# Designing an antibody Fv against GlvB

The target is the PTS EIIB type-1 domain of phosphotransferase enzyme IIB component GlvB from Shigella flexneri.

Target sequence: LDQAAGILQALGGVGNISSINNCATRLRIALHDMSQTLDDEVFKKLGAHGVFRSGDAIQVIIGLHVSQLREQLDSLINSHQSA

Starting Fv, numbered sequentially along each chain: VH: EVQLVESGGGLVQPGGSLRLSCAASGFTFSDSWMNWVRQAPGKGLEWVGEIKSKKRGGTTHYAESVKGRFTISRDDSKNSLYLQMNSLKTEDTAVYYCARGIITIRDGRVTSFYFDPWGQGTTVTVSS VL: DIVMTQTPLSLSVTPGQPASISCKSSQSLLDDDGTNNLNWVLQKPGQSPQRLIYEASNLESGVPDRFSGSGSGTDFTLKISRVEAEDVGVYYCMQWASGLTFGQGTKLEIK

Modelled complex:
């Protein structure tokens, strides 16, 4: 849960996220503004094994719990938008 | 030589607690991603949980079957991994292995994901 | 959670005969790059597990070429072309496409 909140902030907050999903071990996030993201080392300190950026998309390599983390991120985004 | 050695297994009553240790040697433990995996008698392997290195936030994650009851910790100064097991149930009876996780990343993707080495295991029996 | 289903759960094989083990996943294990996030692991009696095959079909170094893996997506097969006494143990498929789960295991015995 703290990991999900930290990653959300590192991505520039809820308003910066266009879409989010995952594949095998990676979060795949489309962003509105890549410049609002924090440095790769912030993601790595939060548990990421790697961070890759291309255009307006960022991929964060999480590992075993990526689906669970994506669900937690979805929950945080939904609750924030419901307010 | 890369080695993991578990200890601390034993017989415990349901509702009891037990703490397992895993001593590591032959690699830089403080950089490692460590895991616990268990095997109930006559059954298959089940991942229990993980702990990331301090550089990766030292975060822990658990299988749903143990979440809230088990706690993984590490002491990098002692090259040691721990599993604190509380509120033990008979279904927690198993051989418990510690295992070092290996993840290889090339060109933005994970190309390898496995455990090497595994310890030899320590047996936990939860029985009245 | 991805459920991994192995069949059969037990095999009794005469030495020199082939063996085949099926592993089916509840979701596709195929990654965006065309690789399958599936390993085959052997646990010999009294030993810890060891990897035999990675990415569904690639043989681990030091593993005899009588072992082979095939399949993609949700259906995978491990084959042993000629079973030897040293092959006894429990074989697991293991997925890492979403979390980590193992099949139930297939116990191989010599008849």
């Amino acid at each position: 849960l703290d990991q999900a909140a930290g990653i959300l902030q590192a991505l520039g907050g809820v308003g910066n996220i266009s879409s989010i999903n995952n594949c095998a071990t990676r979060l795949r996030i489309a962003l509105h503004d890549m410049s609002q993201t924090l440095d790769d080392e912030v993601f790595k300190k939060l548990g990421a094994h790697g961070v890759f950026r291309s255009g307006d998309a960022i991929q964060v390599i999480i590992g075993l719990h990526v689906s669970q983390l994506r669900e937690q991120l979805d929950s945080l985004i939904n609750s924030h938008q419901s307010a | 030589e890369v080695q993991l050695v578990e200890s601390g297994g034993g017989l415990v009553q349901p509702g009891g607690s037990l703490r397992l240790s895993c001593a590591a040697s032959g690699f830089t433990f403080s950089d490692s991603w460590m895991n616990w995996v268990r095997q109930a008698p006559g059954k298959g392997l089940e991942w229990v949980g993980e702990i990331k290195s301090k550089k990766r936030g030292g975060t822990t994650h658990y299988a749903e079957s143990v979440k809230g009851r088990f706690t993984i910790s590490r002491d990098d100064s002692k090259n040691s991994l721990y599993l604190q097991m509380n509120s033990l149930k008979t279904e927690d009876t198993a051989v418990y292995y510690c295992a070092r996780g290996i993840i290889t990343i090339r060109d933005g993707r994970v190309t390898s994901f496995y455990f090497d080495p595994w310890g030899q295991g320590t047996t936990v029996t939860v029985s009245s | 959670d991805i459920v991994m289903t192995q069949t059969p759960l037990s095999l009794s094989v005469t030495p020199g005969q082939p063996a085949s083990i099926s592993c089916k996943s509840s979701q596709s294990l195929l990654d965006d790059d065309g690789t399958n996030n599936l390993n085959w692991v052997l646990q010999k009696p009294g030993q810890s597990p060891q990897r035999l095959i990675y990415e569904a079909s690639n043989l681990e170094s030091g593993v005899p070429d009588r072992f082979s893996g095939s399949g993609s997506g949700t259906d995978f097969t491990l084959k042993i072309s000629r079973v030897e006494a040293e092959d006894v143990g429990v074989y697991y498929c293991m997925q890492w496409a979403s979390g980590l789960t193992f099949g139930q295991g297939t116990k191989l015995e010599i008849k």

All structures and outcomes here are computed predictions, not laboratory measurements.

## Design 1: VH K52->F, R56->Y and F113->L

The starting Fv is the first reference. VH K52 hydrogen-bonds to target H49 and the G47 and I62 backbones. VH R56 contacts target K44, G47 and A48, while VH F113 rests on target L64.

Predicted binding is stronger, and this becomes the reference. VH F52 lies against target G47, H49 and H65. VH Y56 covers target K44, A48 and H49, keeping a backbone hydrogen bond to G47, and VH L113 still meets target L64. Aromatic packing around target H49 may outweigh a lost salt bridge between VL D31 and target R26.

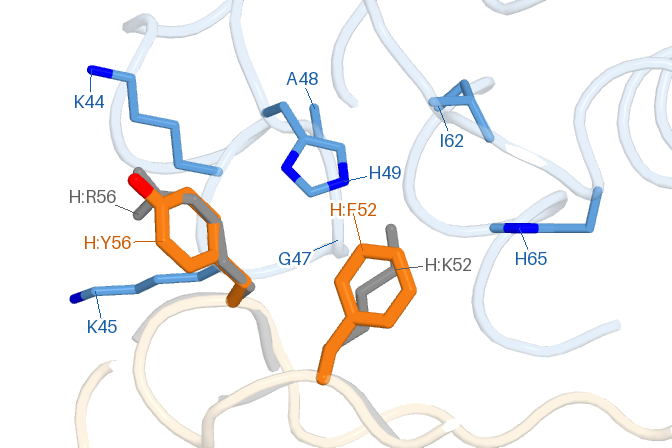
VH R56->Y and K52->F (old side chains gray, new orange) beside target K44, G47, H49 and H65 (blue). In every panel, a dashed line is a polar contact in that particular model; the text follows the consensus of the predictions, so the two can differ.

## Design 2: VH E50->V, I103->Y and G108->D

VH E50 grazes target L64 and H65, VH I103 leans on target H49, and VH G108 skims target R26, F52, Q59 and I61.

Computed binding goes down sharply, so the reference stays. No reliable pose emerges, leaving the cause unclear.

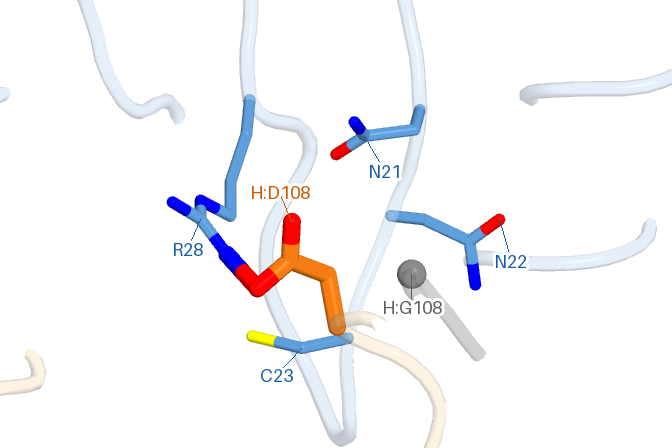
VH G108->D with target N21, N22, C23 and R28.

## Design 3: VH E50->L, G108->L and V110->L; VL S98->T

VH V110 sits against target T25 and I61. VH E50 and G108 make only glancing contacts, as does VL S98 with target S67.

This is expected to be a much weaker binder and is dropped. Its placement is uncertain, though the added bulk in CDR-H3 might crowd the interface.

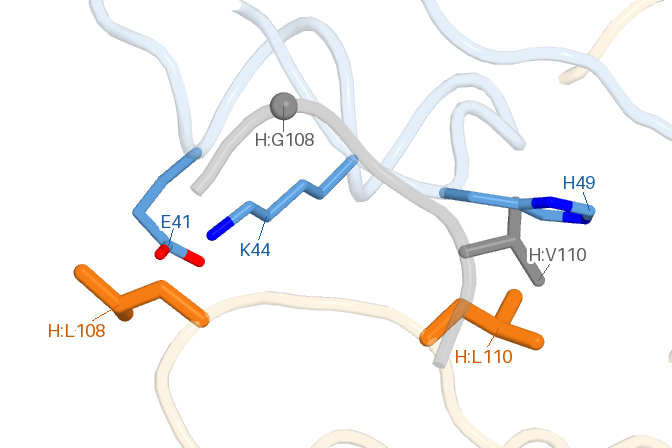
VH G108->L and V110->L with target E41, K44 and H49.

## Design 4: VH E50->I, I103->D and L113->I; VL D31->K

VH I103 and L113 meet target H49 and L64, respectively. VH E50 lies near target L64, and VL D31 brushes target C23, A24 and R26.

These substitutions are predicted to impair binding severely and are discarded. The pose is unresolved. Designs 2 to 4 all make VH E50 hydrophobic, suggesting that its polarity matters, although none isolates it.

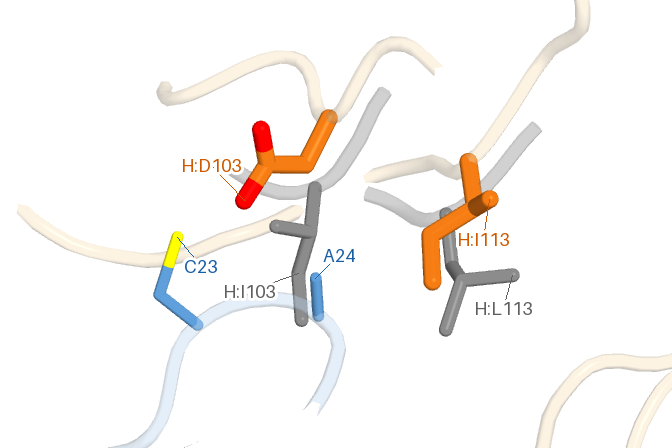
VH I103->D and L113->I with target C23 and A24.

## Design 5: VH F52->Y and G108->E; VL A97->S

VH F52 contacts target G47, H49 and H65. VH G108 skims target F52, and VL A97 grazes target A24.

Computed binding goes down slightly, and the reference stands. VH Y52 hydrogen-bonds to target H65 and the I62 backbone, and VH E108 meets target F52. However, VH W47 loses target L64 and VH Y56 loses target K44. The new bonds may not repay the lost packing.

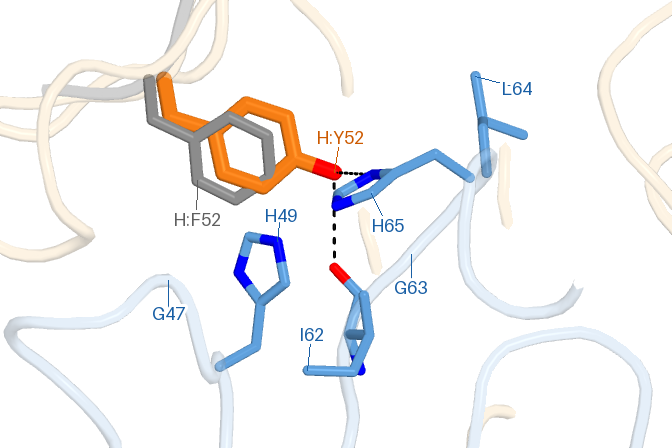
VH F52->Y with target G47, H49, I62 and H65.

## Design 6: VH I105->M, V110->Y and L113->K

VH I105 touches target H49, F52 and I61, VH V110 touches target T25 and I61, and VH L113 touches target L64.

Predicted binding is far weaker, so nothing is kept. There is no dependable pose, but burying a charged lysine against target L64 would plausibly be costly.

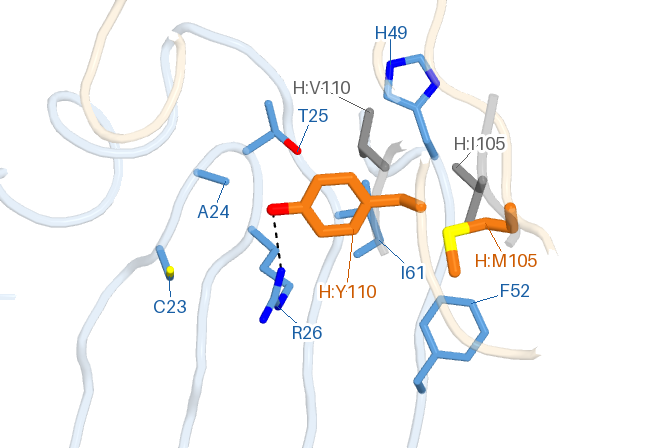
VH V110->Y and I105->M with target T25, H49, F52 and I61.

## Design 7: VH F52->H, R106->E and G108->E; VL E60->D

Of these residues, only VH F52 packs firmly, against target G47, H49 and H65.

Computed binding is essentially unchanged, and the reference stays. VH H52 makes only faint contact, and VH Y56 loses target A48, H49 and its backbone bond to G47. Gains may compensate: VH E108 meets target F52, VH E50 meets target L64, and VL D31 pairs with target R26.

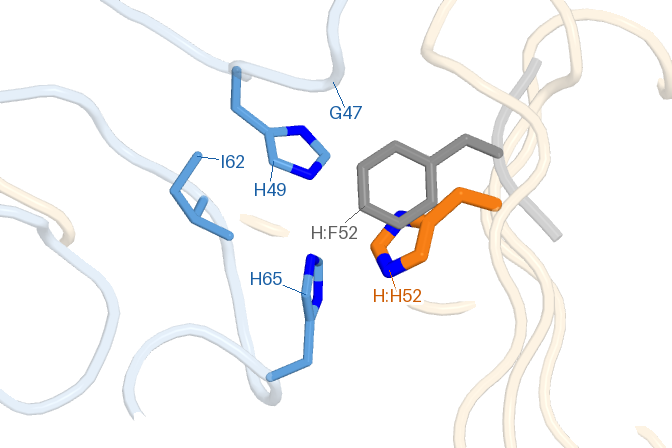
VH F52->H with target G47, H49, I62 and H65.

## Design 8: VH F52->Y, T111->E and L113->F; VL A97->S

VH F52 adjoins target H49, VH L113 meets target L64, and VL A97 grazes target A24. VH T111 has no lasting contact.

The result is expected to be a far weaker binder and is set aside. No trustworthy pose appears. Design 5 shares two substitutions at little cost, so suspicion falls on VH E111 or on restoring VH F113 in this setting.

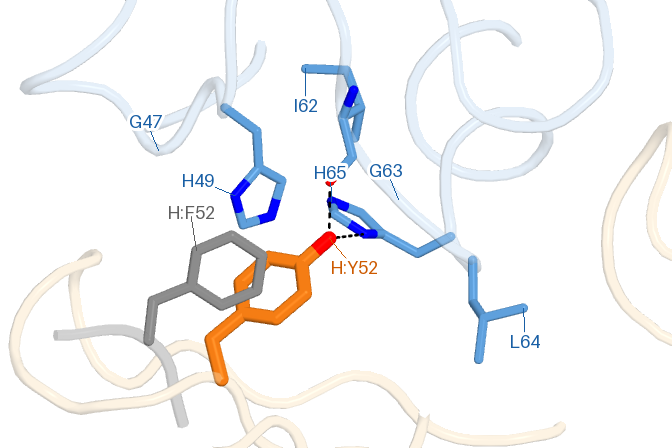
VH F52->Y with target H49, I62, L64 and H65.

## Design 9: VH W33->N, K55->E and I103->M

VH W33 rests on target L64, VH K55 brushes target K44 and K45, and VH I103 contacts target H49.

Computed binding goes up greatly, making this the reference. VH N33 hydrogen-bonds to target H49, VH M103 packs against the same histidine, and VH E55 forms a salt bridge with target K44. A polar partner for the histidine and complementary charge could both help, but their contributions are not separated.

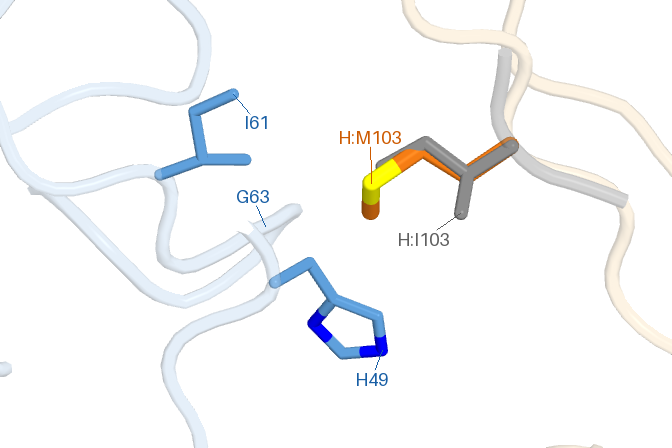
VH I103->M with target H49, I61 and G63.

## Design 10: VH N33->S, E55->Y, Y56->I and V110->S

VH N33 bonds to target H49, VH E55 pairs with target K44, VH Y56 covers target K44 and G47 through H49, and VH V110 meets target T25 and I61.

Predicted binding is much weaker, and the reference holds. The pose is uncertain, perhaps because so many contacts are disturbed together.

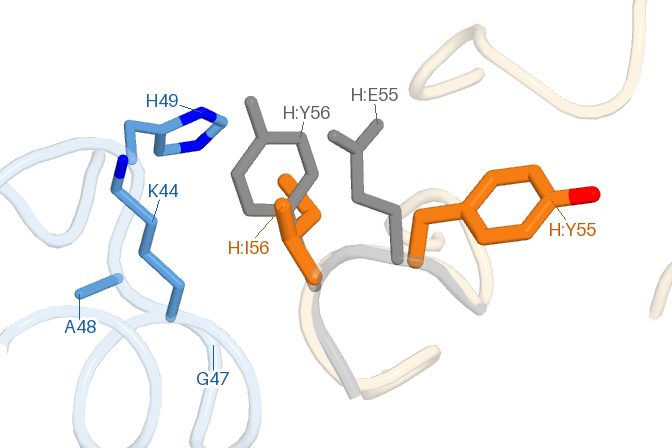
VH Y56->I and E55->Y with target K44, G47, A48 and H49.

## Design 11: VH Y56->L and G108->W; VL N37->I and W96->F

VH Y56 spans target K44 and G47 through H49, and VL W96 meets target T25. VH G108 and VL N37 touch the target only lightly.

The set is predicted to impair binding and is not kept. VH L56 no longer packs against target G47 and A48, while VL F96 retains target T25. VH W108 gains target R26 and F52, which may not make up for the smaller side chains elsewhere.

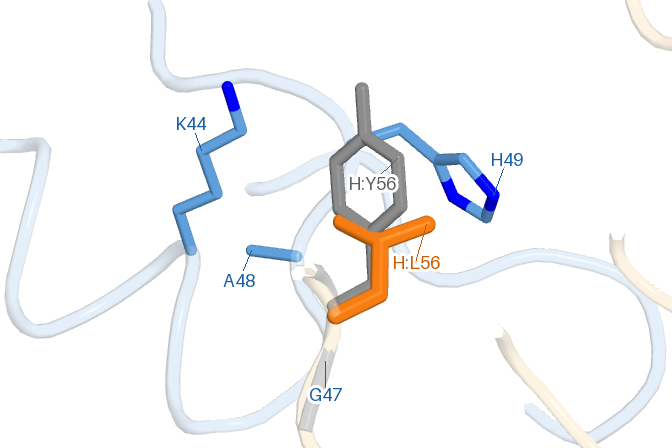
VH Y56->L with target K44, G47, A48 and H49.

## Design 12: VH E55->K and F115->L; VL N37->V

VH E55 pairs with target K44, VL N37 grazes target A24, and VH F115 lacks a stable contact.

Computed binding goes down, leaving the reference in place. VL V37 packs against target A24, but salt bridges to target K44 and R26 disappear, as does VH Y56's packing on target K44. These losses, or an indirect effect of VH L115, may be responsible.

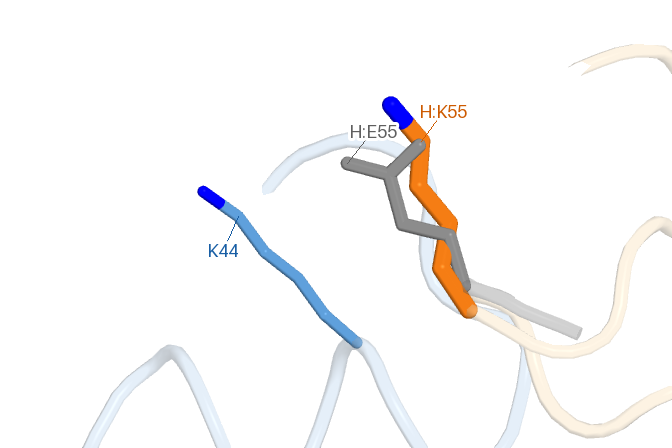
VH E55->K with target K44.

## Design 13: VH S53->A; VL N36->I, N37->V and S98->K

VL N37 brushes target A24, and the other three have no persistent contact.

This design is predicted to improve binding and becomes the reference. Among the new side chains, only VL K98 reaches the target, faintly, at S67. Yet VL D31 gains packing on target A24, and VL D33 gains a salt bridge with target R26, suggesting that CDR-L1 settles differently.

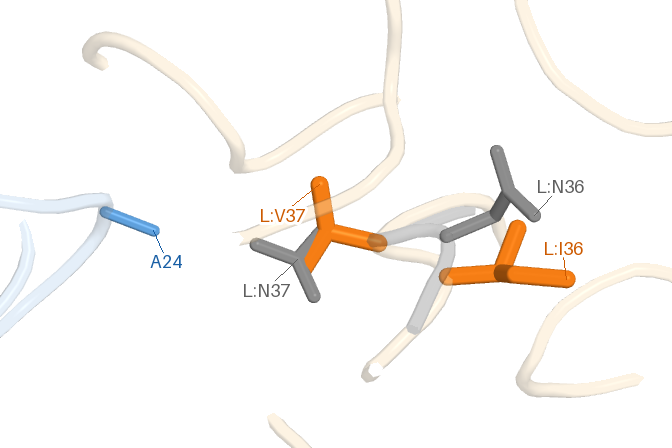
VL N37->V and N36->I with target A24.

## Design 14: VH E55->K and I102->V; VL E60->D

VH E55 pairs with target K44, whereas VH I102 and VL E60 make no sustained contact.

Predicted binding hardly moves, and the reference is retained. VH K55 still packs against target K44 despite their like charges, so this salt bridge appears dispensable here.

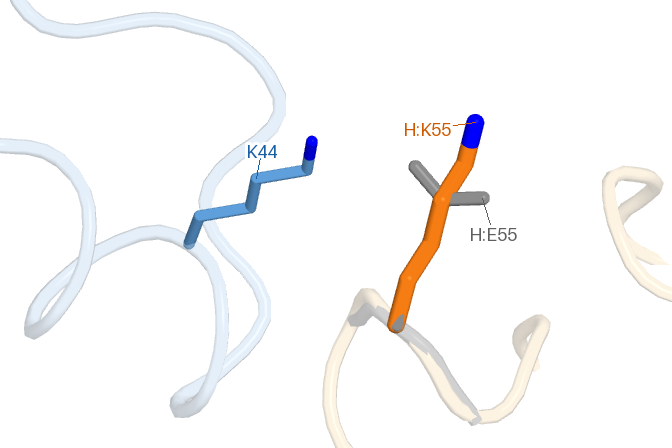
VH E55->K beside target K44.

## Design 15: VH T59->Y and M103->Q; VL D33->W

VH T59 grazes target Q3, VH M103 rests on target H49, and VL D33 pairs with target R26.

A weaker binder is expected, so the design is dropped. VH Y59 gains target Q3, L46 and G47, but polar VH Q103 only skims target H49. VL W33 meets target R26 and Q59, while VL D31 takes over the salt bridge and loses target A24. The lost contacts probably outweigh the additions.

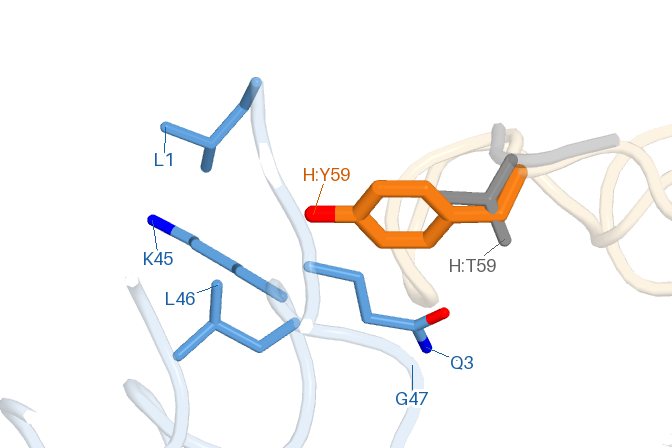
VH T59->Y with target Q3, L46 and G47.

## Design 16: VH G108->Y; VL V37->I and A97->M

VH G108 skims target R26, F52 and I61, VL A97 brushes target A24, and VL V37 has no regular contact.

Computed binding stays about level, and the reference remains. VH Y108 packs against target F52, and VL I37 and M97 against target A24. Repulsion between VH R109 and target R26, now close together, may cancel these gains.

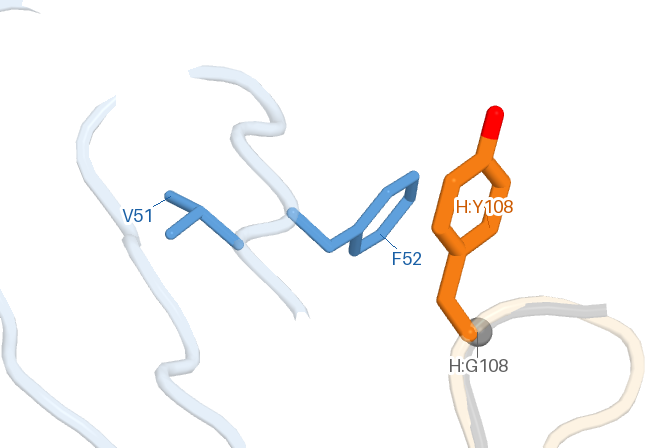
VH G108->Y with target V51 and F52.

## The final design and what the predictions favor

Design 13 is the best overall, with far stronger predicted binding than the start. It carries the substitutions of designs 1, 9 and 13.

Final sequence: VH: EVQLVESGGGLVQPGGSLRLSCAASGFTFSDSNMNWVRQAPGKGLEWVGEIFAKEYGGTTHYAESVKGRFTISRDDSKNSLYLQMNSLKTEDTAVYYCARGIMTIRDGRVTSLYFDPWGQGTTVTVSS VL: DIVMTQTPLSLSVTPGQPASISCKSSQSLLDDDGTIVLNWVLQKPGQSPQRLIYEASNLESGVPDRFSGSGSGTDFTLKISRVEAEDVGVYYCMQWAKGLTFGQGTKLEIK

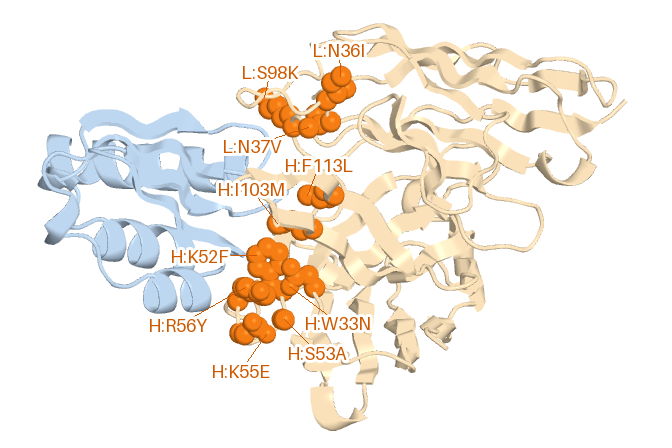
The final complex, with the target pale blue, the binder pale orange and substituted side chains as orange spheres.

The predictions favor surrounding target H49 with aromatic rings at VH 52 and 56, a hydrogen-bonding asparagine at VH 33, and nonpolar side chains at VH 103 and 105. Target L64 suits hydrophobic VH W47, VH L113 and VL L100, while VH V110 and VL W96 cover target T25. Acidic VL D32 and D33 complement target R28 and R26, whereas the charge at VH 55 seems less important.

The predictions disfavor combinations that make VH E50 hydrophobic, put charge at VH 103 or 113, replace VH V110, or remove the ring at VH 56. Extra bulk at VH 108 brings no evident benefit. Because every design changes several residues, each of these preferences is an inference.